# Antibody Fv mutations against tubulin polymerization promoting protein

Target, tubulin polymerization promoting protein from Clupeocephala: MLYFSLLTALEEAFRRFAIHGDTRATGKEMHGKNWSKLCKDCGVIDGKSITLTDVDIVFSKVKKKSARNITYDEFKTALAELARKKYKDKTGEERLRN

Starting Fv, numbered sequentially along each chain: VH: QVQLQESGPGLVAPSQSLSITCTVSGFSLTDSHMNWVRQPPGKGLEWLGMIIFDGSTNYNSALKSRLSISKDNSKSQVFLKMNSLHTDDTARYYCARGNLSSFEYWGQGTTLTVSS VL: DIVLTQSPASLSASVGETVTITCRASGNIDDALAWYQQKQGKSPQLLVYYADRLLDGVPSRFSGSGSGTQYSLKINSLQPEDFGSYYCQHTDDYSSTFGGGTKLEIK

The two are predicted to dock like this:
Amino acid sequence: MLYFSLLTALEEAFRRFAIHGDTRATGKEMHGKNWSKLCKDCGVIDGKSITLTDVDIVFSKVKKKSARNITYDEFKTALAELARKKYKDKTGEERLRN
Amino acid sequence: QVQLQESGPGLVAPSQSLSITCTVSGFSLTDSHMNWVRQPPGKGLEWLGMIIFDGSTNYNSALKSRLSISKDNSKSQVFLKMNSLHTDDTARYYCARGNLSSFEYWGQGTTLTVSS
Amino acid sequence: DIVLTQSPASLSASVGETVTITCRASGNIDDALAWYQQKQGKSPQLLVYYADRLLDGVPSRFSGSGSGTQYSLKINSLQPEDFGSYYCQHTDDYSSTFGGGTKLEIK
Repeated sequence: MLYFSLLTALEEAFRRFAIHGDTRATGKEMHGKNWSKLCKDCGVIDGKSITLTDVDIVFSKVKKKSARNITYDEFKTALAELARKKYKDKTGEERLRN
Repeated sequence: QVQLQESGPGLVAPSQSLSITCTVSGFSLTDSHMNWVRQPPGKGLEWLGMIIFDGSTNYNSALKSRLSISKDNSKSQVFLKMNSLHTDDTARYYCARGNLSSFEYWGQGTTLTVSS
Repeated sequence: DIVLTQSPASLSASVGETVTITCRASGNIDDALAWYQQKQGKSPQLLVYYADRLLDGVPSRFSGSGSGTQYSLKINSLQPEDFGSYYCQHTDDYSSTFGGGTKLEIK
């Protein structure tokens, strides 16, 4: 039950950002403009470990080559990529200290 | 801290070839789209081409027949080659990191003069 | 290929004035437009991405607007350090193009 509730909340957040400021959006796919806004608004872009360019590159990696948008499944992959980038840096520092 | 630095020959004769290197630090070329841009003296910016994270390249259609962009991920270097130089190719040459929205990071640029 | 037509080519303004620079695309670019400032002898610096989003650290007197094929950069309360050239850019995964530039002179 809690697992499904968390997945529903993430999917609702995806739809909300997918349609933000775009009158043609259906909420099924997210444009790169809205992806970068989500990353900025949620503090993923911090100017240190994750930059604007980093989030744009992750979007490029997960989308289909000719597409301008990502699906919800691709969005989850993109979040995982960003988390690994942040976590990898911290884990490396922790291991060196430990 | 992201850094980009271009290095090149400075002066080249017409009909020869240009080779410029962009050396980067603070990020991986497997996580980057890299771009080349030039600016003739007193003129505007002209995009030359890109090499994206997977090694694919795209070029300015007007210059495509003369351009080749490559990279060495392990050396953190991106290369620009341009053949059959004219005096009109005299410019400052920049490398820049970016892609879908903009070029956030630029090198200082290196000047190429094409003169006999 | 998208062509960006930037106007005016040059502009003189006094400190404290508000100025607007325009960029017109030959086709719909869906807000994929950036603005750069280039001071003499320096590399371009990103100001605005996705038409209206300010890069962190850029003064709030800068603002971008527009949609479709018409875009603008506005500088409120012009400062002496705003002197330089300004460029619009459209880019995607496959290509990029710049406007012709606007030289802003403080007078």

Every structure and every effect on binding described here was computed, not measured.

## Trial 1: heavy Arg97Tyr, light Asp31Lys/Tyr50Arg

Carrying heavy Arg97Tyr and light Asp31Lys/Tyr50Arg, the Fv was predicted to bind far worse than the starting design, which remained the incumbent. No reliable pose emerged. Heavy Arg97 in CDR-H3 had formed a salt bridge with target Asp54, while light Asp31 had paired with target Lys33 and light Tyr50 had packed against it. Losing both bridges and putting two positive charges near that lysine plausibly contributed.

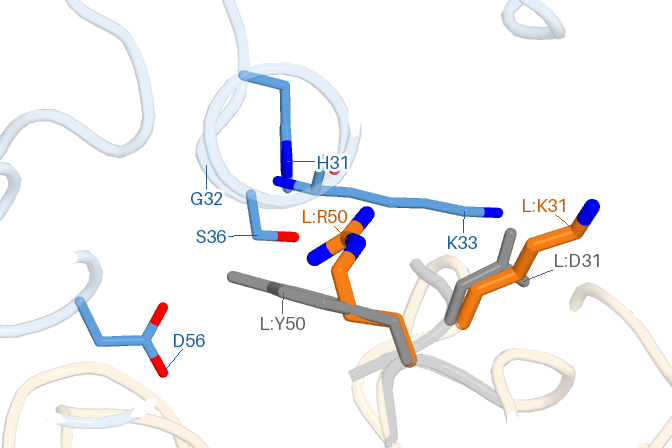
Light Tyr50Arg and Asp31Lys laid onto the earlier pose near target Gly32 and Lys33, with old side chains gray, new ones orange and target residues blue. Dashes in these pictures mark polar contacts in a single prediction; some don't hold up in repeat predictions, and the text doesn't count them.

## Trial 2: heavy Phe53Asp/Asn58Gly/Asn99Ser, light Ala32Val

Upon heavy Phe53Asp/Asn58Gly/Asn99Ser and light Ala32Val, the complex was predicted to form more readily, and this variant became the incumbent. In CDR-H2, heavy Asp53 traded aromatic packing on target Ser60 and Lys61 for a salt bridge with that lysine. In CDR-H3, heavy Asn99 had only rested against target Asp56; serine also hydrogen-bonded to it and packed on target Thr53. Heavy position 58 made no lasting contact either way, and light Val32 only grazed the target. No single mutation could be credited.

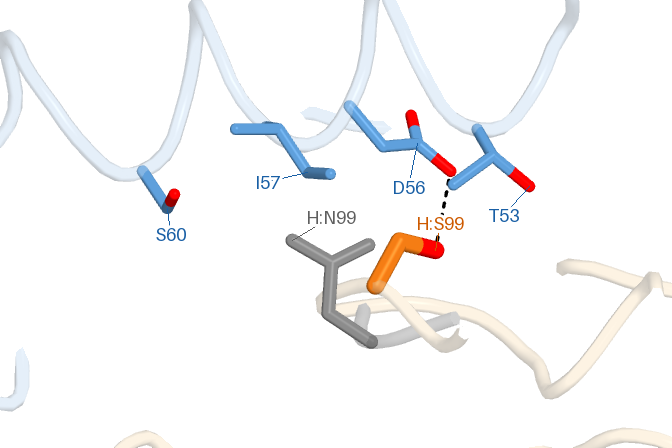
Heavy Asn99Ser beside target Thr53, Asp56, Ile57 and Ser60.

## Trial 3: heavy Ser99Asn

Heavy Ser99Asn was evaluated alone and gave about as tight a predicted binder as the incumbent, so serine stayed. The restored asparagine gave up the contacts with target Thr53 and Asp56 but hydrogen-bonded to target Ser60. One polar contact apparently replaced another, suggesting that serine alone did not explain the previous gain.

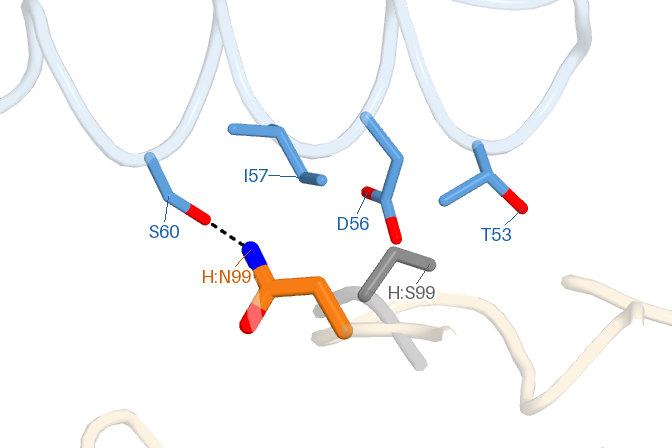
Heavy Ser99Asn near target Thr53, Asp56 and Ser60.

## Trial 4: light Ile29Leu/Tyr49Trp/Asp93Glu

The light Ile29Leu/Tyr49Trp/Asp93Glu variant was expected to bind more weakly than the incumbent and was dropped. At framework position 49, tryptophan extended tyrosine's packing on target Leu52 to Lys40 and Ile45. Light Leu29 lost a faint contact with target Arg68. In CDR-L3, light Asp93 had bound target Lys63 and the Ser66 backbone, but the longer glutamate turned to target His31 and Arg68. Keeping the charge therefore did not keep the partners, which may have mattered.

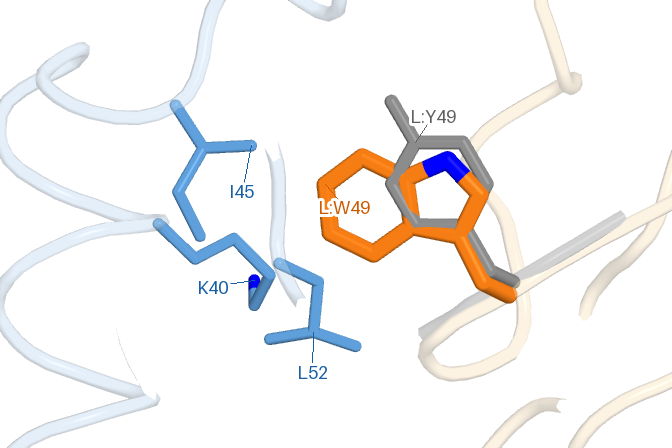
Light Tyr49Trp near target Lys40, Ile45 and Leu52, with the old binder laid onto the new pose.

## Trial 5: heavy Asp31Arg/Tyr105Arg, light Tyr94Phe

With heavy Asp31Arg/Tyr105Arg and light Tyr94Phe, predicted affinity was lower than the incumbent's, and the set was discarded. Reversing the charge at heavy 31 in CDR-H1 broke a salt bridge with target Lys85 and left only glancing contacts. Heavy Arg105 lost tyrosine's slight contact with target Thr51 and Thr53, and light Phe94 no longer packed on target Lys65. Added positive charge probably suited this lysine-rich surface poorly.

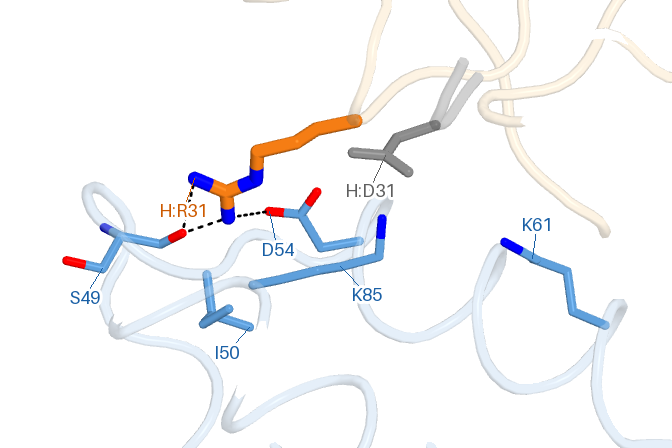
Heavy Asp31Arg near target Asp54, Lys61 and Lys85.

## Trial 6: light Tyr49Thr

The computed effect of light Tyr49Thr on binding was unfavorable, so tyrosine was retained. Threonine still packed on target Leu52, while heavy Leu100 lost its contact with target Phe59. The small side chain may have covered the leucine less fully than an aromatic ring, though the contacts did not settle this.

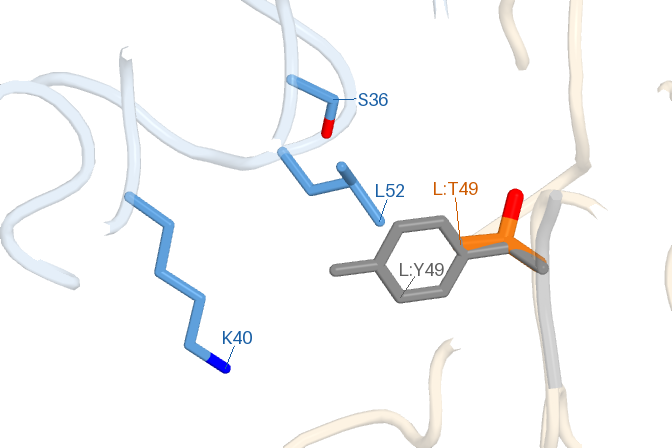
Light Tyr49Thr beside target Ser36, Lys40 and Leu52.

## Trial 7: heavy Arg97Ser, light Asp31Tyr/Leu55Phe/Asp93Trp

The Fv bearing heavy Arg97Ser and light Asp31Tyr/Leu55Phe/Asp93Trp fell far short of the incumbent in predicted binding and was rejected. It could not be placed with confidence. Light Leu55 had only brushed target Leu52, but the other three residues had formed salt bridges with target Asp54, Lys33 and Lys63. Removing all three charges together was a likely cause.

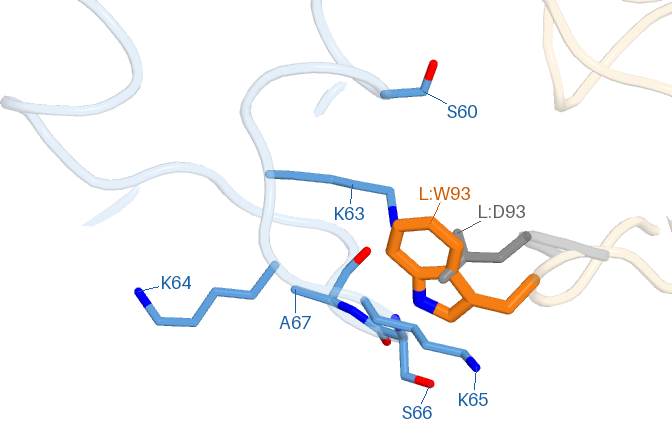
Light Asp93Trp laid onto the earlier pose near target Lys63, Lys65 and Ser66.

## Trial 8: heavy Arg97Trp, light Asn28Lys/Asp56Leu/Asp93Asn

After heavy Arg97Trp and light Asn28Lys/Asp56Leu/Asp93Asn, the modelled complex formed less readily, and the incumbent stood. Heavy Trp97 packed on target Thr53 and Ile57 but could not pair with Asp54. Light Leu56 and Asn93 forfeited the salt bridges to target Lys40 and Lys63, and light Lys28 lost a backbone hydrogen bond with target Arg68. The added packing seemingly did not repay these polar losses.

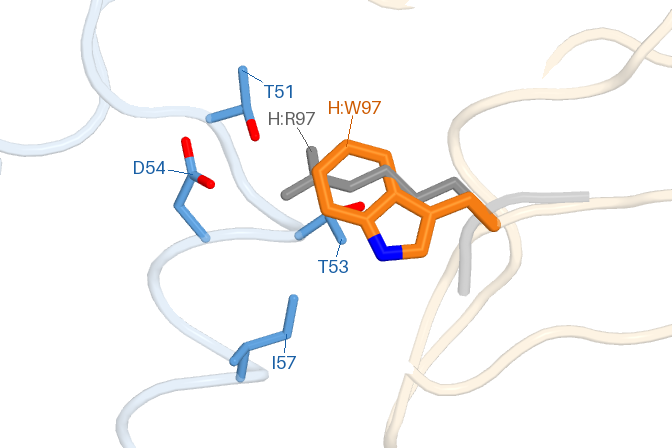
Heavy Arg97Trp near target Thr53, Asp54 and Ile57.

## Trial 9: heavy Ser99Ile, light Asn28Asp/Asp56Ile

Heavy Ser99Ile with light Asn28Asp/Asp56Ile gave a looser predicted binder than the incumbent and was not kept. Heavy Ile99 lay against target Asp56 with no way to hydrogen-bond to it. Light Asp28 exchanged its bond with target Arg68 for a salt bridge with target Arg24, while light Ile56 in CDR-L2 gave up the bridge to target Lys40. Hydrocarbon side chains were probably poor substitutes opposite charged partners.

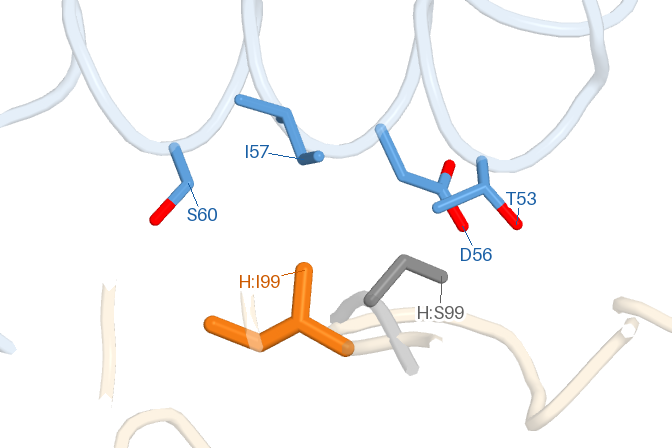
Heavy Ser99Ile beside target Thr53, Asp56 and Ser60.

## Trial 10: heavy Gly98Tyr

The heavy Gly98Tyr variant was expected to show far weaker binding than the incumbent, so glycine stayed. No dependable pose was found. Glycine had sat in CDR-H3 just within reach of target Thr53 and Ile57. A large ring may have crowded that helix or distorted a loop that relied on glycine's flexibility.

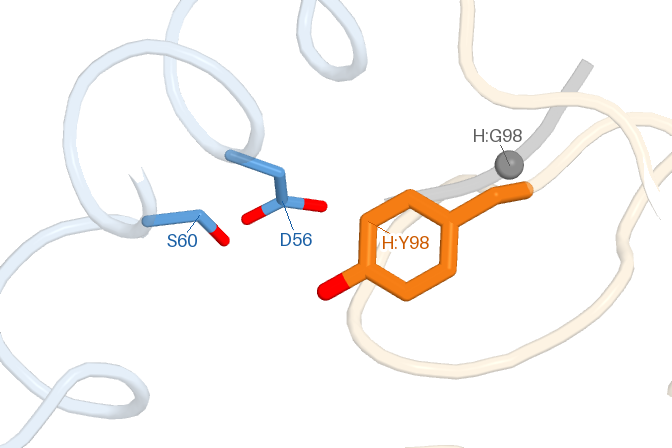
Heavy Gly98Tyr with target Asp56 and Ser60.

## Trial 11: heavy Arg97Gly/Ser99Ala/Leu100Ile, light Asp93Ala

For heavy Arg97Gly/Ser99Ala/Leu100Ile with light Asp93Ala, computed affinity was far below the incumbent's, and none was carried forward. The pose was too uncertain to interpret. The set removed the groups that had bonded to target Asp54, Asp56, Lys63 and Ser66, and reshaped the leucine that had packed on target Phe59, Ser60 and Lys63. The lost polar anchors were plausible causes, but their effects could not be separated.

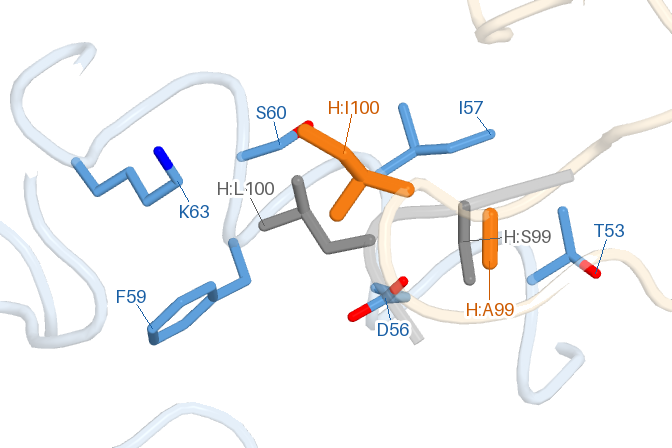
Heavy Leu100Ile and Ser99Ala near target Asp56, Phe59, Ser60 and Lys63.

## Trial 12: heavy Leu100Ala/Glu104Asp, light Tyr50Trp

The predicted effect of heavy Leu100Ala/Glu104Asp with light Tyr50Trp was unfavorable, leaving the incumbent in place. Light Trp50 kept tyrosine's packing on target His31, Gly32 and Lys33 and reached target Ser36 as well. However, heavy Ala100 no longer reached target Phe59, heavy Asp104 kept only part of glutamate's hydrogen bonding to target Thr53, and heavy Arg97 lost its salt bridge. The loosened CDR-H3 presumably outweighed the larger ring.

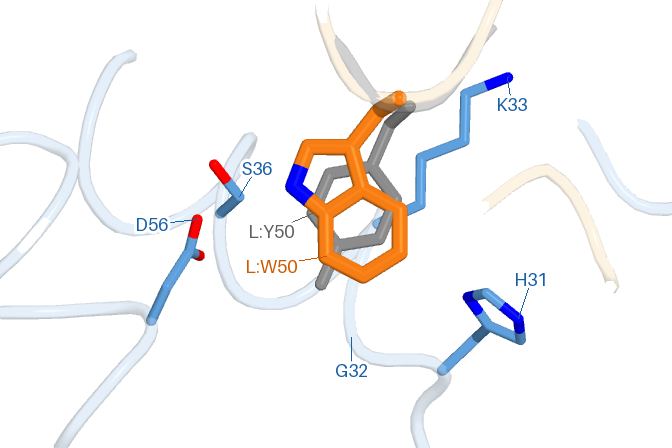
Light Tyr50Trp against target His31, Gly32, Lys33 and Ser36.

## Trial 13: heavy Ser99Asp

Carrying heavy Ser99Asp, the Fv roughly matched the incumbent in predicted binding, and serine was kept. Like asparagine, aspartate left target Thr53 and Asp56 and hydrogen-bonded to target Ser60. The position appeared to accept small polar residues, even an acid, perhaps because they had a choice of partners.

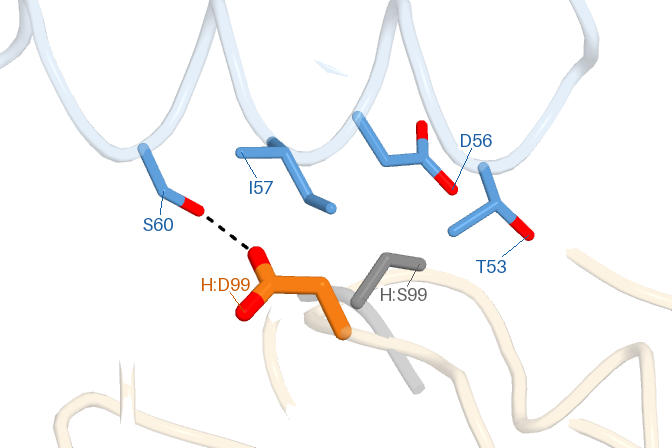
Heavy Ser99Asp near target Thr53, Asp56 and Ser60.

## Trial 14: heavy Leu100Ile

Upon heavy Leu100Ile alone, the complex was predicted to form more readily, making this the incumbent. Leucine had packed on target Phe59, Ser60 and Lys63; isoleucine kept Phe59 and otherwise lay against target Asp56. Its branching near the backbone may have fitted the helix better, though the contacts alone did not explain the gain. The failed set in trial 11 had contained this same mutation, showing how companions can mask a useful change.

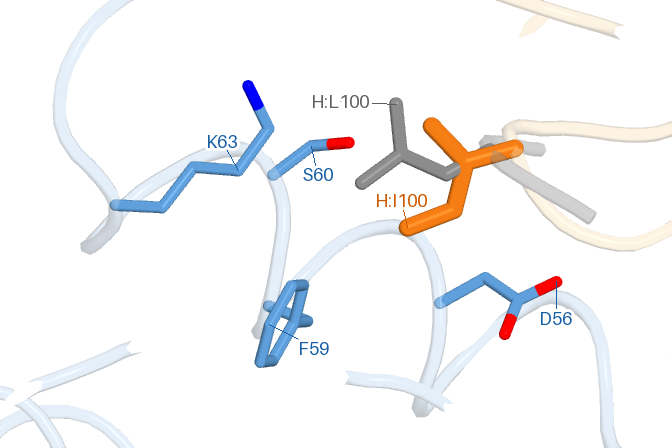
Heavy Leu100Ile among target Asp56, Phe59, Ser60 and Lys63.

## Trial 15: heavy Glu104Ala, light Arg53Asp/Leu55Tyr

Heavy Glu104Ala with light Arg53Asp/Leu55Tyr produced a tighter predicted binder and became the incumbent. In CDR-L2, light Arg53 had hydrogen-bonded to the backbone of target Lys33 but held a like charge close to that lysine; aspartate formed a salt bridge with it instead. Light Tyr55 packed on target Leu52, where leucine had made no steady contact. Heavy Ala104 gave up the hydrogen bonds to target Thr53, and heavy Asp53 lost its bridge to target Lys61. Better charge matching and new packing probably outweighed these losses, although neither was tested alone.

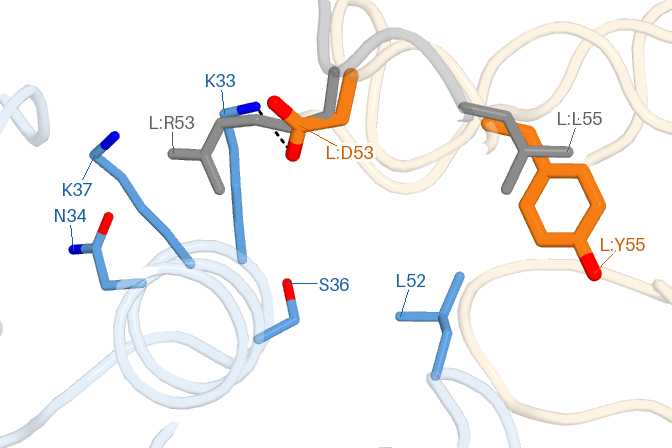
Light Arg53Asp and Leu55Tyr near target Lys33, Lys37 and Leu52.

## Trial 16: heavy Arg97Gln/Ser101Asn, light Tyr49Phe

The heavy Arg97Gln/Ser101Asn and light Tyr49Phe variant was expected to bind far more weakly than the incumbent and was set aside. Heavy Asn101 preserved the hydrogen bond to target Asp56, and light Phe49 still packed on target Leu52. Heavy Gln97 kept the packing on target Thr53 but lacked the charge to pair with Asp54, making it the likeliest cause. Light Asp53 and Asp56 also lost their salt bridges, although light Asp31 gained one with target Lys33.

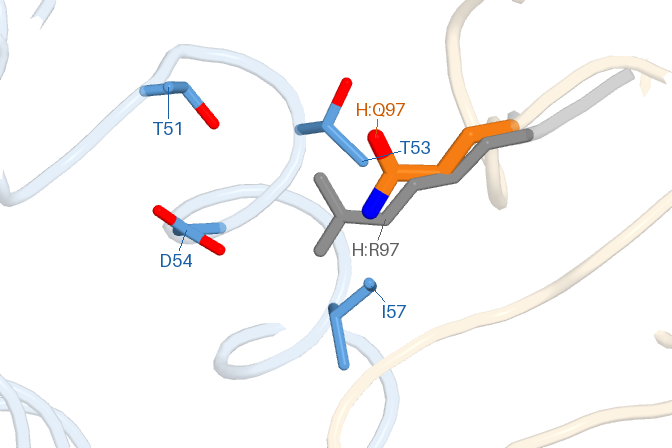
Heavy Arg97Gln near target Thr51, Thr53 and Asp54.

## The resulting design

The best design overall came from trial 15 and carried heavy Phe53Asp/Asn58Gly/Asn99Ser/Leu100Ile/Glu104Ala and light Ala32Val/Arg53Asp/Leu55Tyr. It was predicted to bind far better than the start, with moderate confidence in the modelled interface.

Final Fv: VH: QVQLQESGPGLVAPSQSLSITCTVSGFSLTDSHMNWVRQPPGKGLEWLGMIIDDGSTGYNSALKSRLSISKDNSKSQVFLKMNSLHTDDTARYYCARGSISSFAYWGQGTTLTVSS VL: DIVLTQSPASLSASVGETVTITCRASGNIDDVLAWYQQKQGKSPQLLVYYADDLYDGVPSRFSGSGSGTQYSLKINSLQPEDFGSYYCQHTDDYSSTFGGGTKLEIK

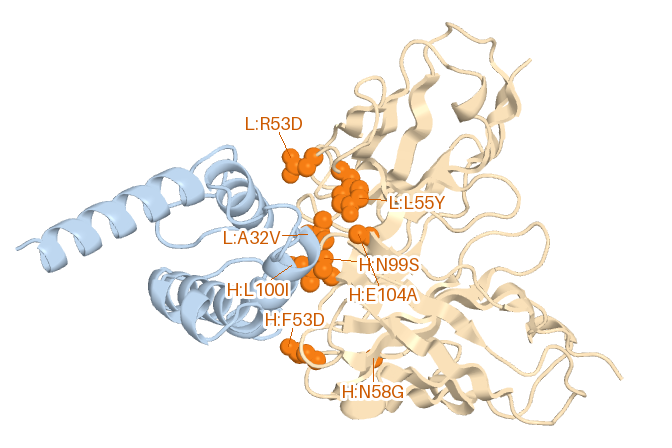
The whole final complex, with the target pale blue, the binder pale orange and side chains that differ from the start as orange spheres.

## What the target wants from a binder

The predictions favored a CDR-H3 matched to the acidic patch on the target's helix. Heavy Arg97 paired with target Asp54, and every variant replacing it fared worse, though always alongside other mutations. Glycine suited heavy 98, a small polar residue heavy 99, and isoleucine heavy 100. Heavy Ser101 hydrogen-bonded to target Asp56, and heavy His33 packed on target Ile57.

Around that patch, the predictions favored aspartates facing the target's basic residues: heavy 31 at Lys85, light 52 and 53 at Lys33, light 56 at Lys40, light 92 at Arg68 and light 93 at Lys63. Light Asp30 added hydrogen bonds to target His31. Tyrosines supplied packing, with light 49 and 55 on target Leu52 and light 50 on target His31 through Lys33.

The changes to avoid, on these predictions, were a bulky ring at heavy 98 and shrinking light Tyr49 to threonine. Judging from combined mutations, it was also unfavorable to put positive charge opposite the target's lysines or to trade the anchoring salt bridges for hydrophobic bulk.